# Nanobody recognition of a Bacillales glutaredoxin family protein

The target is a glutaredoxin family protein from Bacillales, or possibly one domain of it: MEKKVVLWSSYTCQLCTDLKLFFEEHQITYENQDMKKDDSLRDIIEAKYGIRKAPVVEVGDDVVIGGGQWSEENWKQLKELLNLSEAVK

The starting binder is a nanobody, numbered sequentially rather than by an antibody scheme: QVQLQESGGGLVQAGDSLRLSCAASGRTSGIRSMGWFRQAPGKEREFVAASGTSPVYRDSVKGRFTISRNNAKNTVYLQMNSLKPEDTAVYYCVAFVLLPTSDESFIRFKEYWGQGTQVTVSS

The two are predicted to dock like this:
Amino acid sequence: MEKKVVLWSSYTCQLCTDLKLFFEEHQITYENQDMKKDDSLRDIIEAKYGIRKAPVVEVGDDVVIGGGQWSEENWKQLKELLNLSEAVK
Amino acid sequence: QVQLQESGGGLVQAGDSLRLSCAASGRTSGIRSMGWFRQAPGKEREFVAASGTSPVYRDSVKGRFTISRNNAKNTVYLQMNSLKPEDTAVYYCVAFVLLPTSDESFIRFKEYWGQGTQVTVSS
Repeated sequence: MEKKVVLWSSYTCQLCTDLKLFFEEHQITYENQDMKKDDSLRDIIEAKYGIRKAPVVEVGDDVVIGGGQWSEENWKQLKELLNLSEAVK
Repeated sequence: QVQLQESGGGLVQAGDSLRLSCAASGRTSGIRSMGWFRQAPGKEREFVAASGTSPVYRDSVKGRFTISRNNAKNTVYLQMNSLKPEDTAVYYCVAFVLLPTSDESFIRFKEYWGQGTQVTVSS
């Protein structure tokens, strides 16, 4: 069973665009929550995670918090949660 | 497990005030913040307010609603003033929990929801 993937994003955020392309390349179904289109989503992320900036990615009950950046460590964490670790290939 | 119990809903007239309460019980140590969402019939659940480090409000309730928290009682309150018919909804308490995993590679998140309390504002 596939875990639910949610991307908390902003349409002006290049890091978020990179994540969307990554999900599409790997045929990963995700729900997009765009904080520029609905500012209340920014309030929700602040309540949940203590940050107000994209990107944030939820995979099932786990979360990878970029919060205005998206590092190589964030990529490794995300790929592991999605079972796409490069070490396997 | 976290259980949430809302109280304080009811039927009031436009311009009136109500105070909602939500008490958390069970395993409350990981609660990051508590807050309120609401859902009117036929609409999606929407954010109202949350109390964490600082209070956060949806724009349509700013200046009318005030959220506060008693950490010793694990209880959050929503003071709703100048109520309007469009505030009519079921109000749900939420607790947002963050738990690092045992190896600290990931952050586990949980959301706990109350059963809801009806607020009805007549014109």

All structures and binding effects described here are computed predictions, not measurements.

## Trial 1

The edit is E to P at position 104, where the binder's CDR3 makes no lasting target contact. The edited binder is predicted to be weaker than the starting design, which remains the working design. Proline makes no lasting contact either, so contacts do not explain the loss; it may constrain the loop unfavorably.

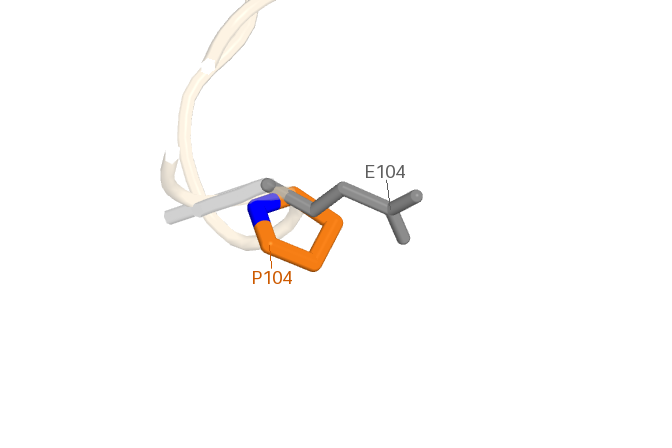
E to P at position 104, with the old side chain gray and the new orange; target residues, otherwise blue, are too distant to appear. Only one of the repeated predictions is pictured each time, with dashes for its possible hydrogen bonds; a bond that most other predictions lack is treated as absent in the text.

## Trial 2

Two CDR3 edits come together: L to V at position 98 and F to N at position 106. The leucine touches target Y49, and the phenylalanine rests against target helix residues Q77, E80 and L81. Against the working design, predicted binding is far weaker. No reliable binding arrangement emerges. Reduced hydrophobic surface is a plausible cause, though neither edit can be singled out.

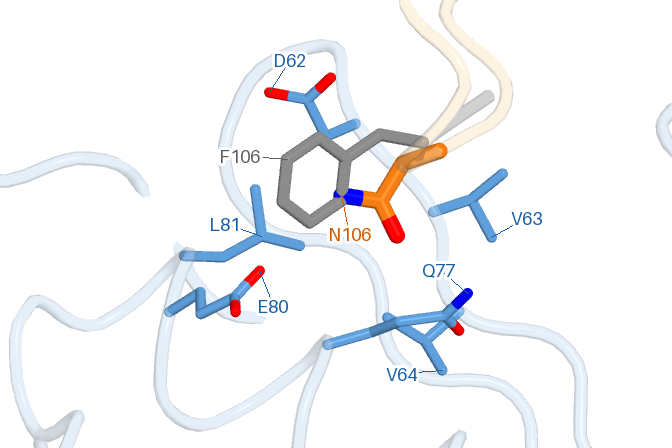
F to N at position 106, near target Q77, E80 and L81.

## Trial 3

R to Y at position 108 replaces a CDR3 arginine that touches target D61 and forms a salt bridge with target D62. The binder is expected to grip more loosely than the working design does. Tyrosine still touches D61, but the bridge disappears, and binder F109 loses target G60. This acidic patch probably prefers a positive partner.

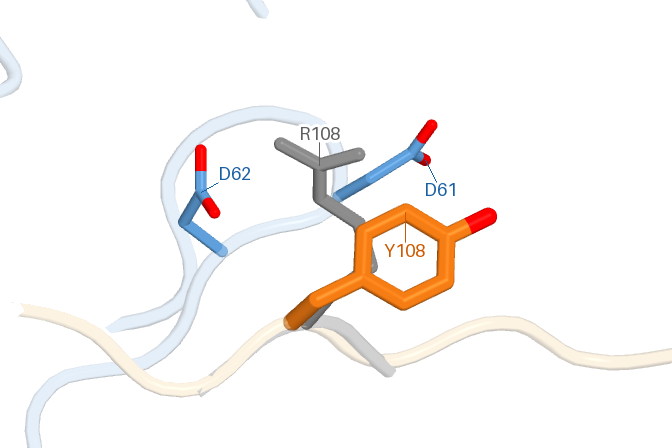
R to Y at position 108, beside target D61 and D62.

## Trial 4

CDR3 receives D to R at position 103 and I to Y at position 107. The aspartate has no stable target partner; the isoleucine touches target V63 and shares a backbone hydrogen bond with it. Predicted affinity turns out higher, and both edits enter the working design.

R103 forms salt bridges with target E73 and E80, while Y107 keeps the backbone bond and lies against target I65. Binder R32 gains target Y49 and a hydrogen bond to the target's E46 backbone, and binder F106 trades target E80 for D62. Charge pairing and aromatic packing may both help, in unknown proportions.

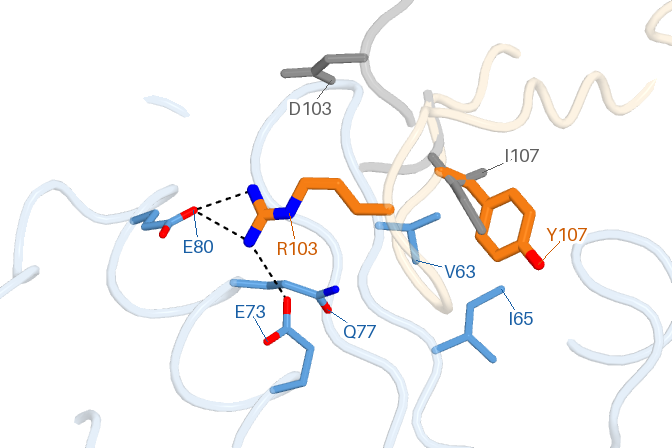
D to R at position 103 and I to Y at position 107, with target V63, I65, E73 and E80.

## Trial 5

Y to K at position 107 replaces the ring beside target I65. This variant is predicted to bind far more loosely than the working design. The backbone bond survives, but the I65 contact goes, and the contacts of binder R32 and F106 rearrange. A charged side chain probably suits this hydrophobic stretch of strand poorly.

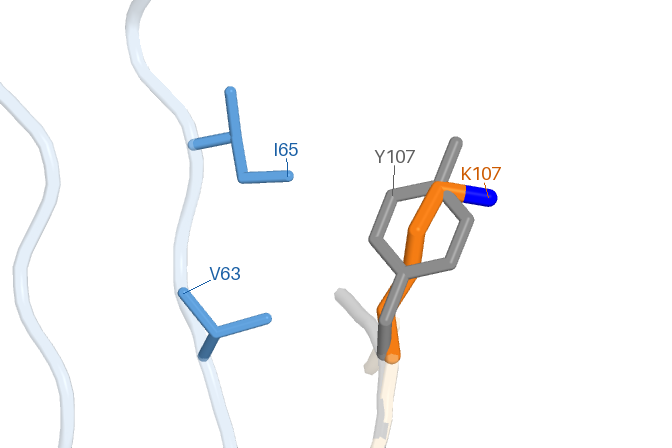
Y to K at position 107, beside target V63 and I65.

## Trial 6

F to V at position 109 changes a CDR3 residue touching target Y49, E58 and G60 through V63. The modelled interaction is severely undermined. Valine preserves a backbone hydrogen bond to target D61 but reaches only Y49 and D61. Lost packing probably contributes, and valine's branched shape may also fit awkwardly.

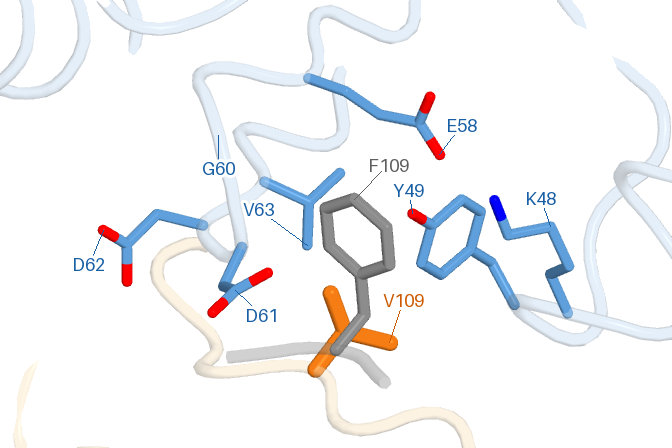
F to V at position 109, among target Y49, E58 and G60 through V63.

## Trial 7

The edits are S to Y at position 33, in CDR1, and R to S at position 103. S33 hydrogen-bonds to the backbone of target A47; R103 pairs with target E73 and E80. The resulting binder is predicted to be much weaker than the working design, and its placement is uncertain. Crowding by tyrosine, loss of the salt bridges, or both could be responsible.

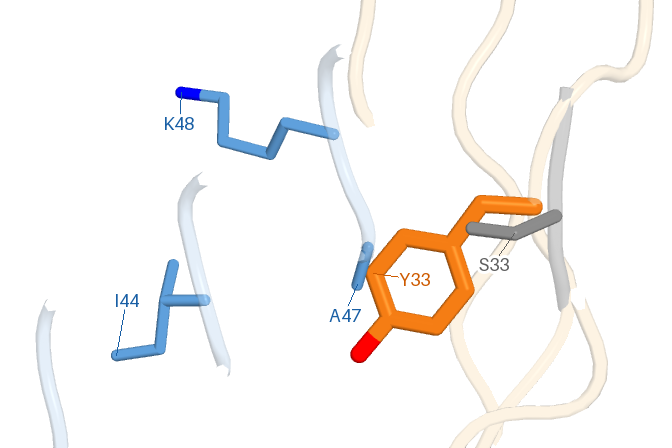
S to Y at position 33, overlaid on the earlier design's pose, near target I44, A47 and K48.

## Trial 8

F to Y at position 106 accompanies Y to V at position 107. The phenylalanine contacts target D62 and L81, and the original tyrosine target I65. Relative to the working design, computed binding is far weaker. Y106 adds target Q77, while V107 touches target V63 instead of I65. Binder R32 loses target E46 and Y49, and binder F109 loses target G60. The smaller residue at 107 may be costly, as may the added hydroxyl at 106.

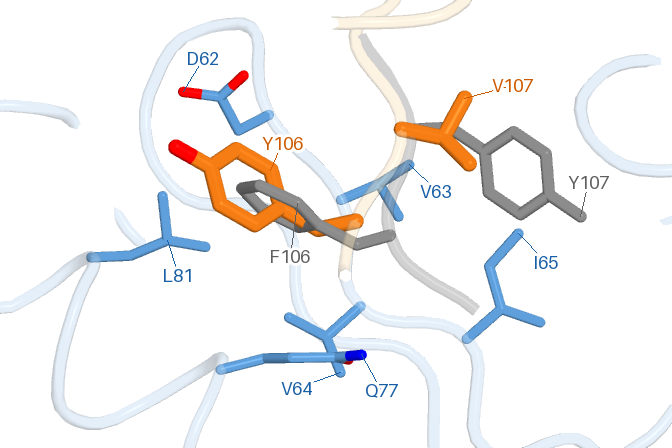
F to Y at position 106 and Y to V at position 107, with target V63, I65, Q77 and L81.

## Trial 9

This trial combines R to P at position 32, in CDR1, with F to W at position 109. The arginine engages target E46 and Y49; the phenylalanine spans target Y49 and the loop around D61. The binder is expected to hold far more loosely than the working design does. It cannot be placed reliably. Proline might distort CDR1, or tryptophan might overfill its site.

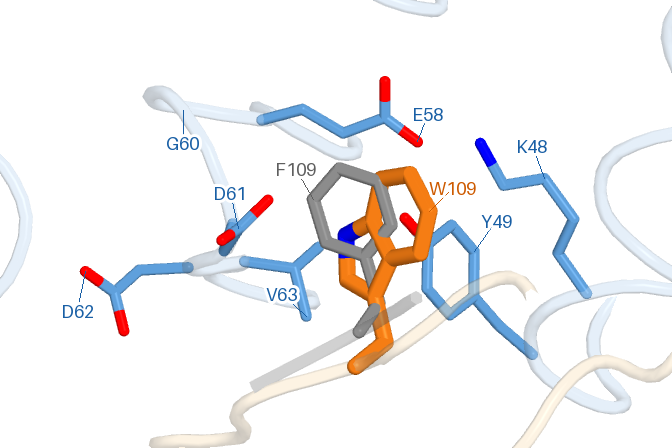
F to W at position 109, near target Y49, D61 and V63.

## Trial 10

CDR2 receives A to F at position 50 and V to Y at position 56. The alanine only grazes target A47, and the valine meets target helix residues D43 and E46. Predicted affinity falls far below the working design's. F50 presses against A47 and Y56 adds a hydrogen bond to E46, but binder R32 loses its own E46 bond and framework residue F37 loses target I44. The added bulk may displace neighboring contacts.

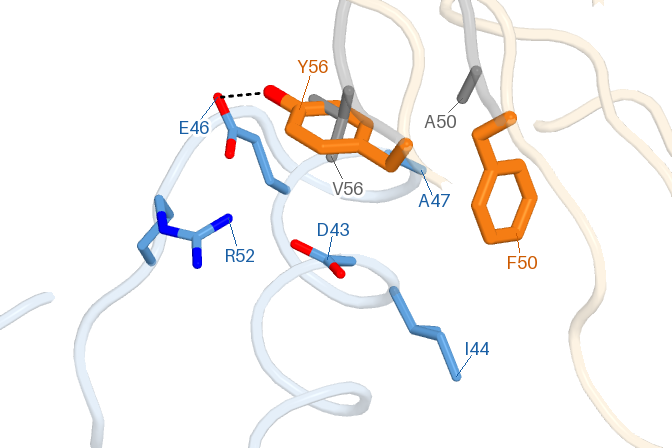
A to F at position 50 and V to Y at position 56, with target D43, I44, E46 and A47.

## Trial 11

Y to G at position 107 removes the side chain touching target I65. The variant is predicted to bind more loosely than the working design. The backbone bond to target V63 persists, but I65 packing is lost, as are binder R32's contacts with target E46 and Y49. Glycine costs less than lysine, suggesting that an empty space is better tolerated here than a positive charge.

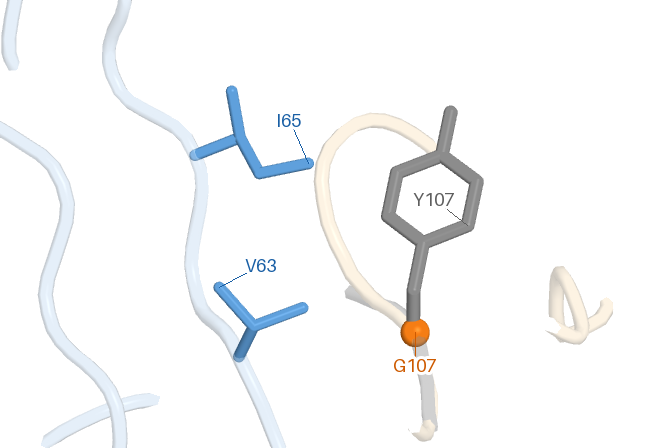
Y to G at position 107, beside target V63 and I65.

## Trial 12

The CDR3 edits are F to E at position 96 and F to Y at position 109. F96 covers target A47 and K48, while F109 sits between target Y49 and the D61 loop. The predicted interaction is greatly weakened, with no dependable bound structure. Burying a carboxylate or a hydroxyl could be unfavorable, but their effects cannot be separated.

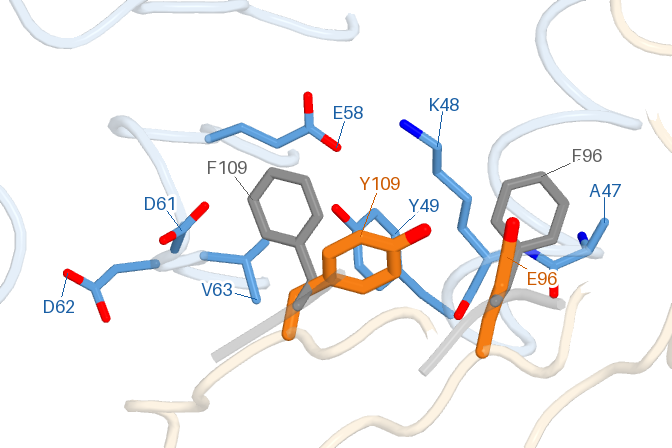
F to E at position 96 and F to Y at position 109, with target A47, K48, Y49 and D61.

## Trial 13

V to I at position 56 lengthens the CDR2 side chain touching target D43 and E46. This binder is predicted to be stronger than the working design and replaces it. Isoleucine keeps both contacts and reaches target A47, although binder R32 loses its hydrogen bond to target E46. The extra carbon probably fills space along the helix.

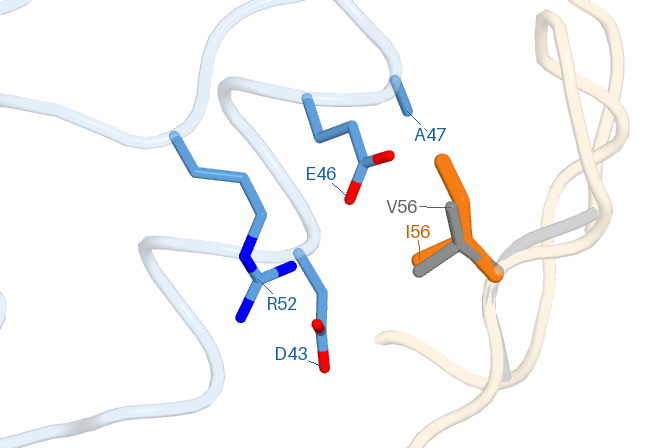
V to I at position 56, against target D43, E46 and A47.

## Trial 14

I to Y at position 56 is paired with F to V at position 109. The isoleucine touches target D43, E46 and A47; the phenylalanine, target Y49 and the D61 loop. Compared with the working design, predicted binding is far weaker. The new contacts cannot be assigned reliably. Valine at 109 is already costly alone and may suffice to explain this, leaving tyrosine's share unknown.

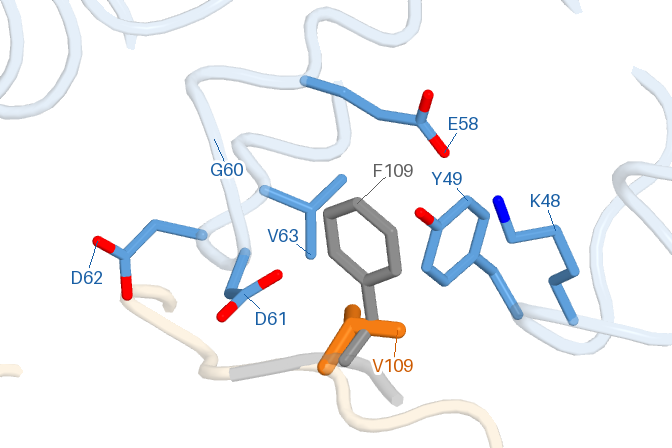
F to V at position 109, near target Y49, D61 and V63.

## Trial 15

R to F at position 32 replaces a CDR1 arginine now resting on target K48 and Y49. The binder is expected to grip more tightly, and the edit joins the working design. Phenylalanine covers target A47 through G50, suggesting that a flat hydrophobic ring suits this helix end. Elsewhere, binder S105 gains a backbone hydrogen bond with target I65, while binder R108 loses its packing against target D61.

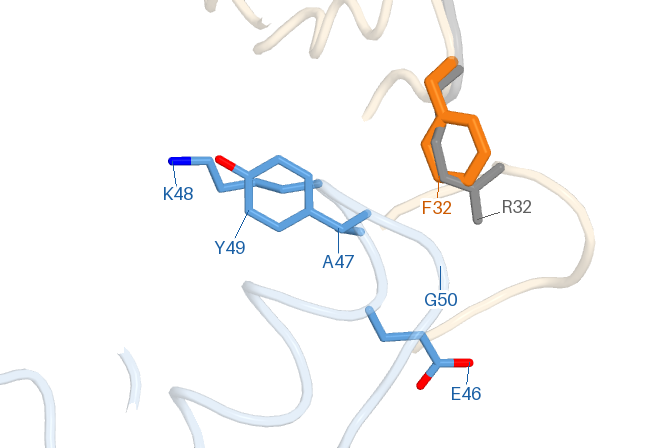
R to F at position 32, with target E46 through G50.

## Trial 16

The edits are Y to L at position 107 and F to A at position 109. The tyrosine touches target I65; the phenylalanine, target K48, Y49, E58 and G60 through V63. Computed affinity turns out lower than the working design's. Both positions keep their backbone bonds but lose their packing, a likely cause, and binder S105 exchanges its bond with target I65 for one with Q77. The contacts do not explain why this costs less than valine alone at 109, although the working design has since changed.

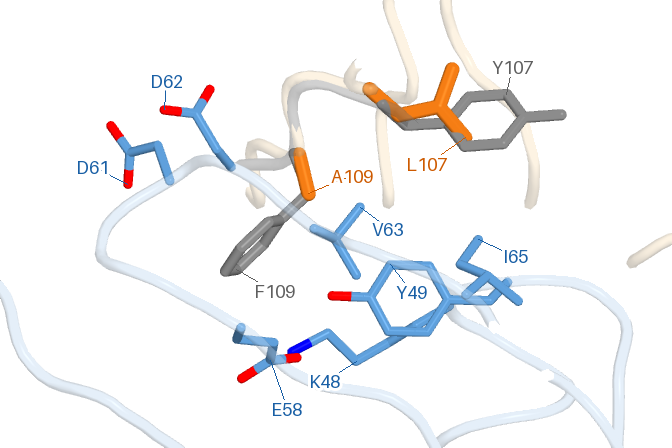
Y to L at position 107 and F to A at position 109, with target Y49, D61, V63 and I65.

## Trial 17

F to I at position 32 comes with S to Y at position 105, in CDR3. The phenylalanine covers target A47 through G50, and the serine's backbone bonds to target I65. The modelled interaction is weakened, so the working design stands. I32 reaches only target K48 and Y49, while Y105 keeps the backbone bond. Reduced helix coverage may be responsible, though tyrosine could contribute.

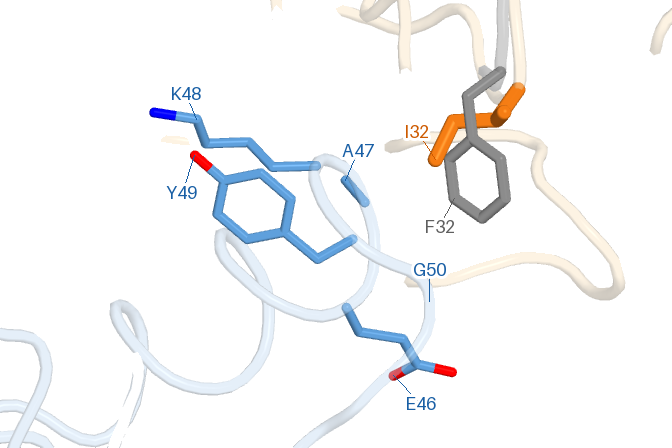
F to I at position 32, with target E46 through G50.

## What the predictions favor

The best design carries R to F at position 32, V to I at position 56, D to R at position 103 and I to Y at position 107. It is predicted to bind far better than the starting design, with a confidently modelled interface.

Its sequence is: QVQLQESGGGLVQAGDSLRLSCAASGRTSGIFSMGWFRQAPGKEREFVAASGTSPIYRDSVKGRFTISRNNAKNTVYLQMNSLKPEDTAVYYCVAFVLLPTSRESFYRFKEYWGQGTQVTVSS

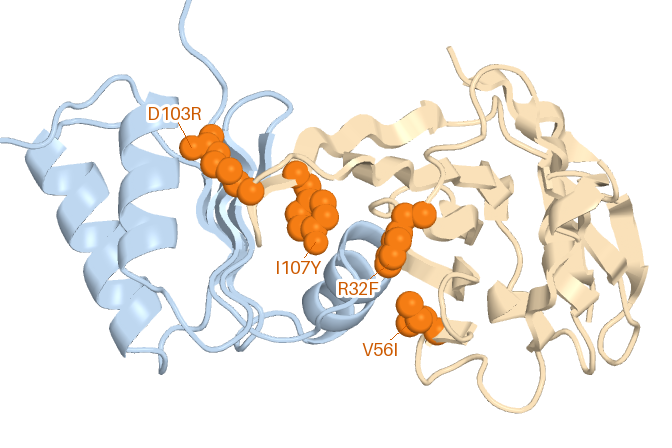
The final complex, with the target pale blue, the binder pale orange and the changed side chains as orange spheres.

Along the target's D43 to Y49 helix, the predictions favor fitted hydrophobic side chains: an aromatic ring at binder position 32 and isoleucine at 56, alongside F37, F47, F96 and L98. The binder's small S33 hydrogen-bonds to this helix, and its E111 pairs with target K48.

Along the target's D61 to I65 segment, they favor backbone hydrogen bonds from binder positions 105, 107 and 109, supported by aromatic packing from F106, Y107 and F109. Single edits support the rings at 107 and 109 most directly. Nearby acidic residues suit positive partners: binder R103 meets target E80, binder R108 meets target D61 and D62, and binder K110 meets target D61.

The predictions disfavor proline at binder position 104, lysine or glycine at 107, tyrosine at 108 and valine at 109. With less certainty, paired edits argue against enlarging 50 and 56 together, adding bulk at 33, or making 96 or 106 polar.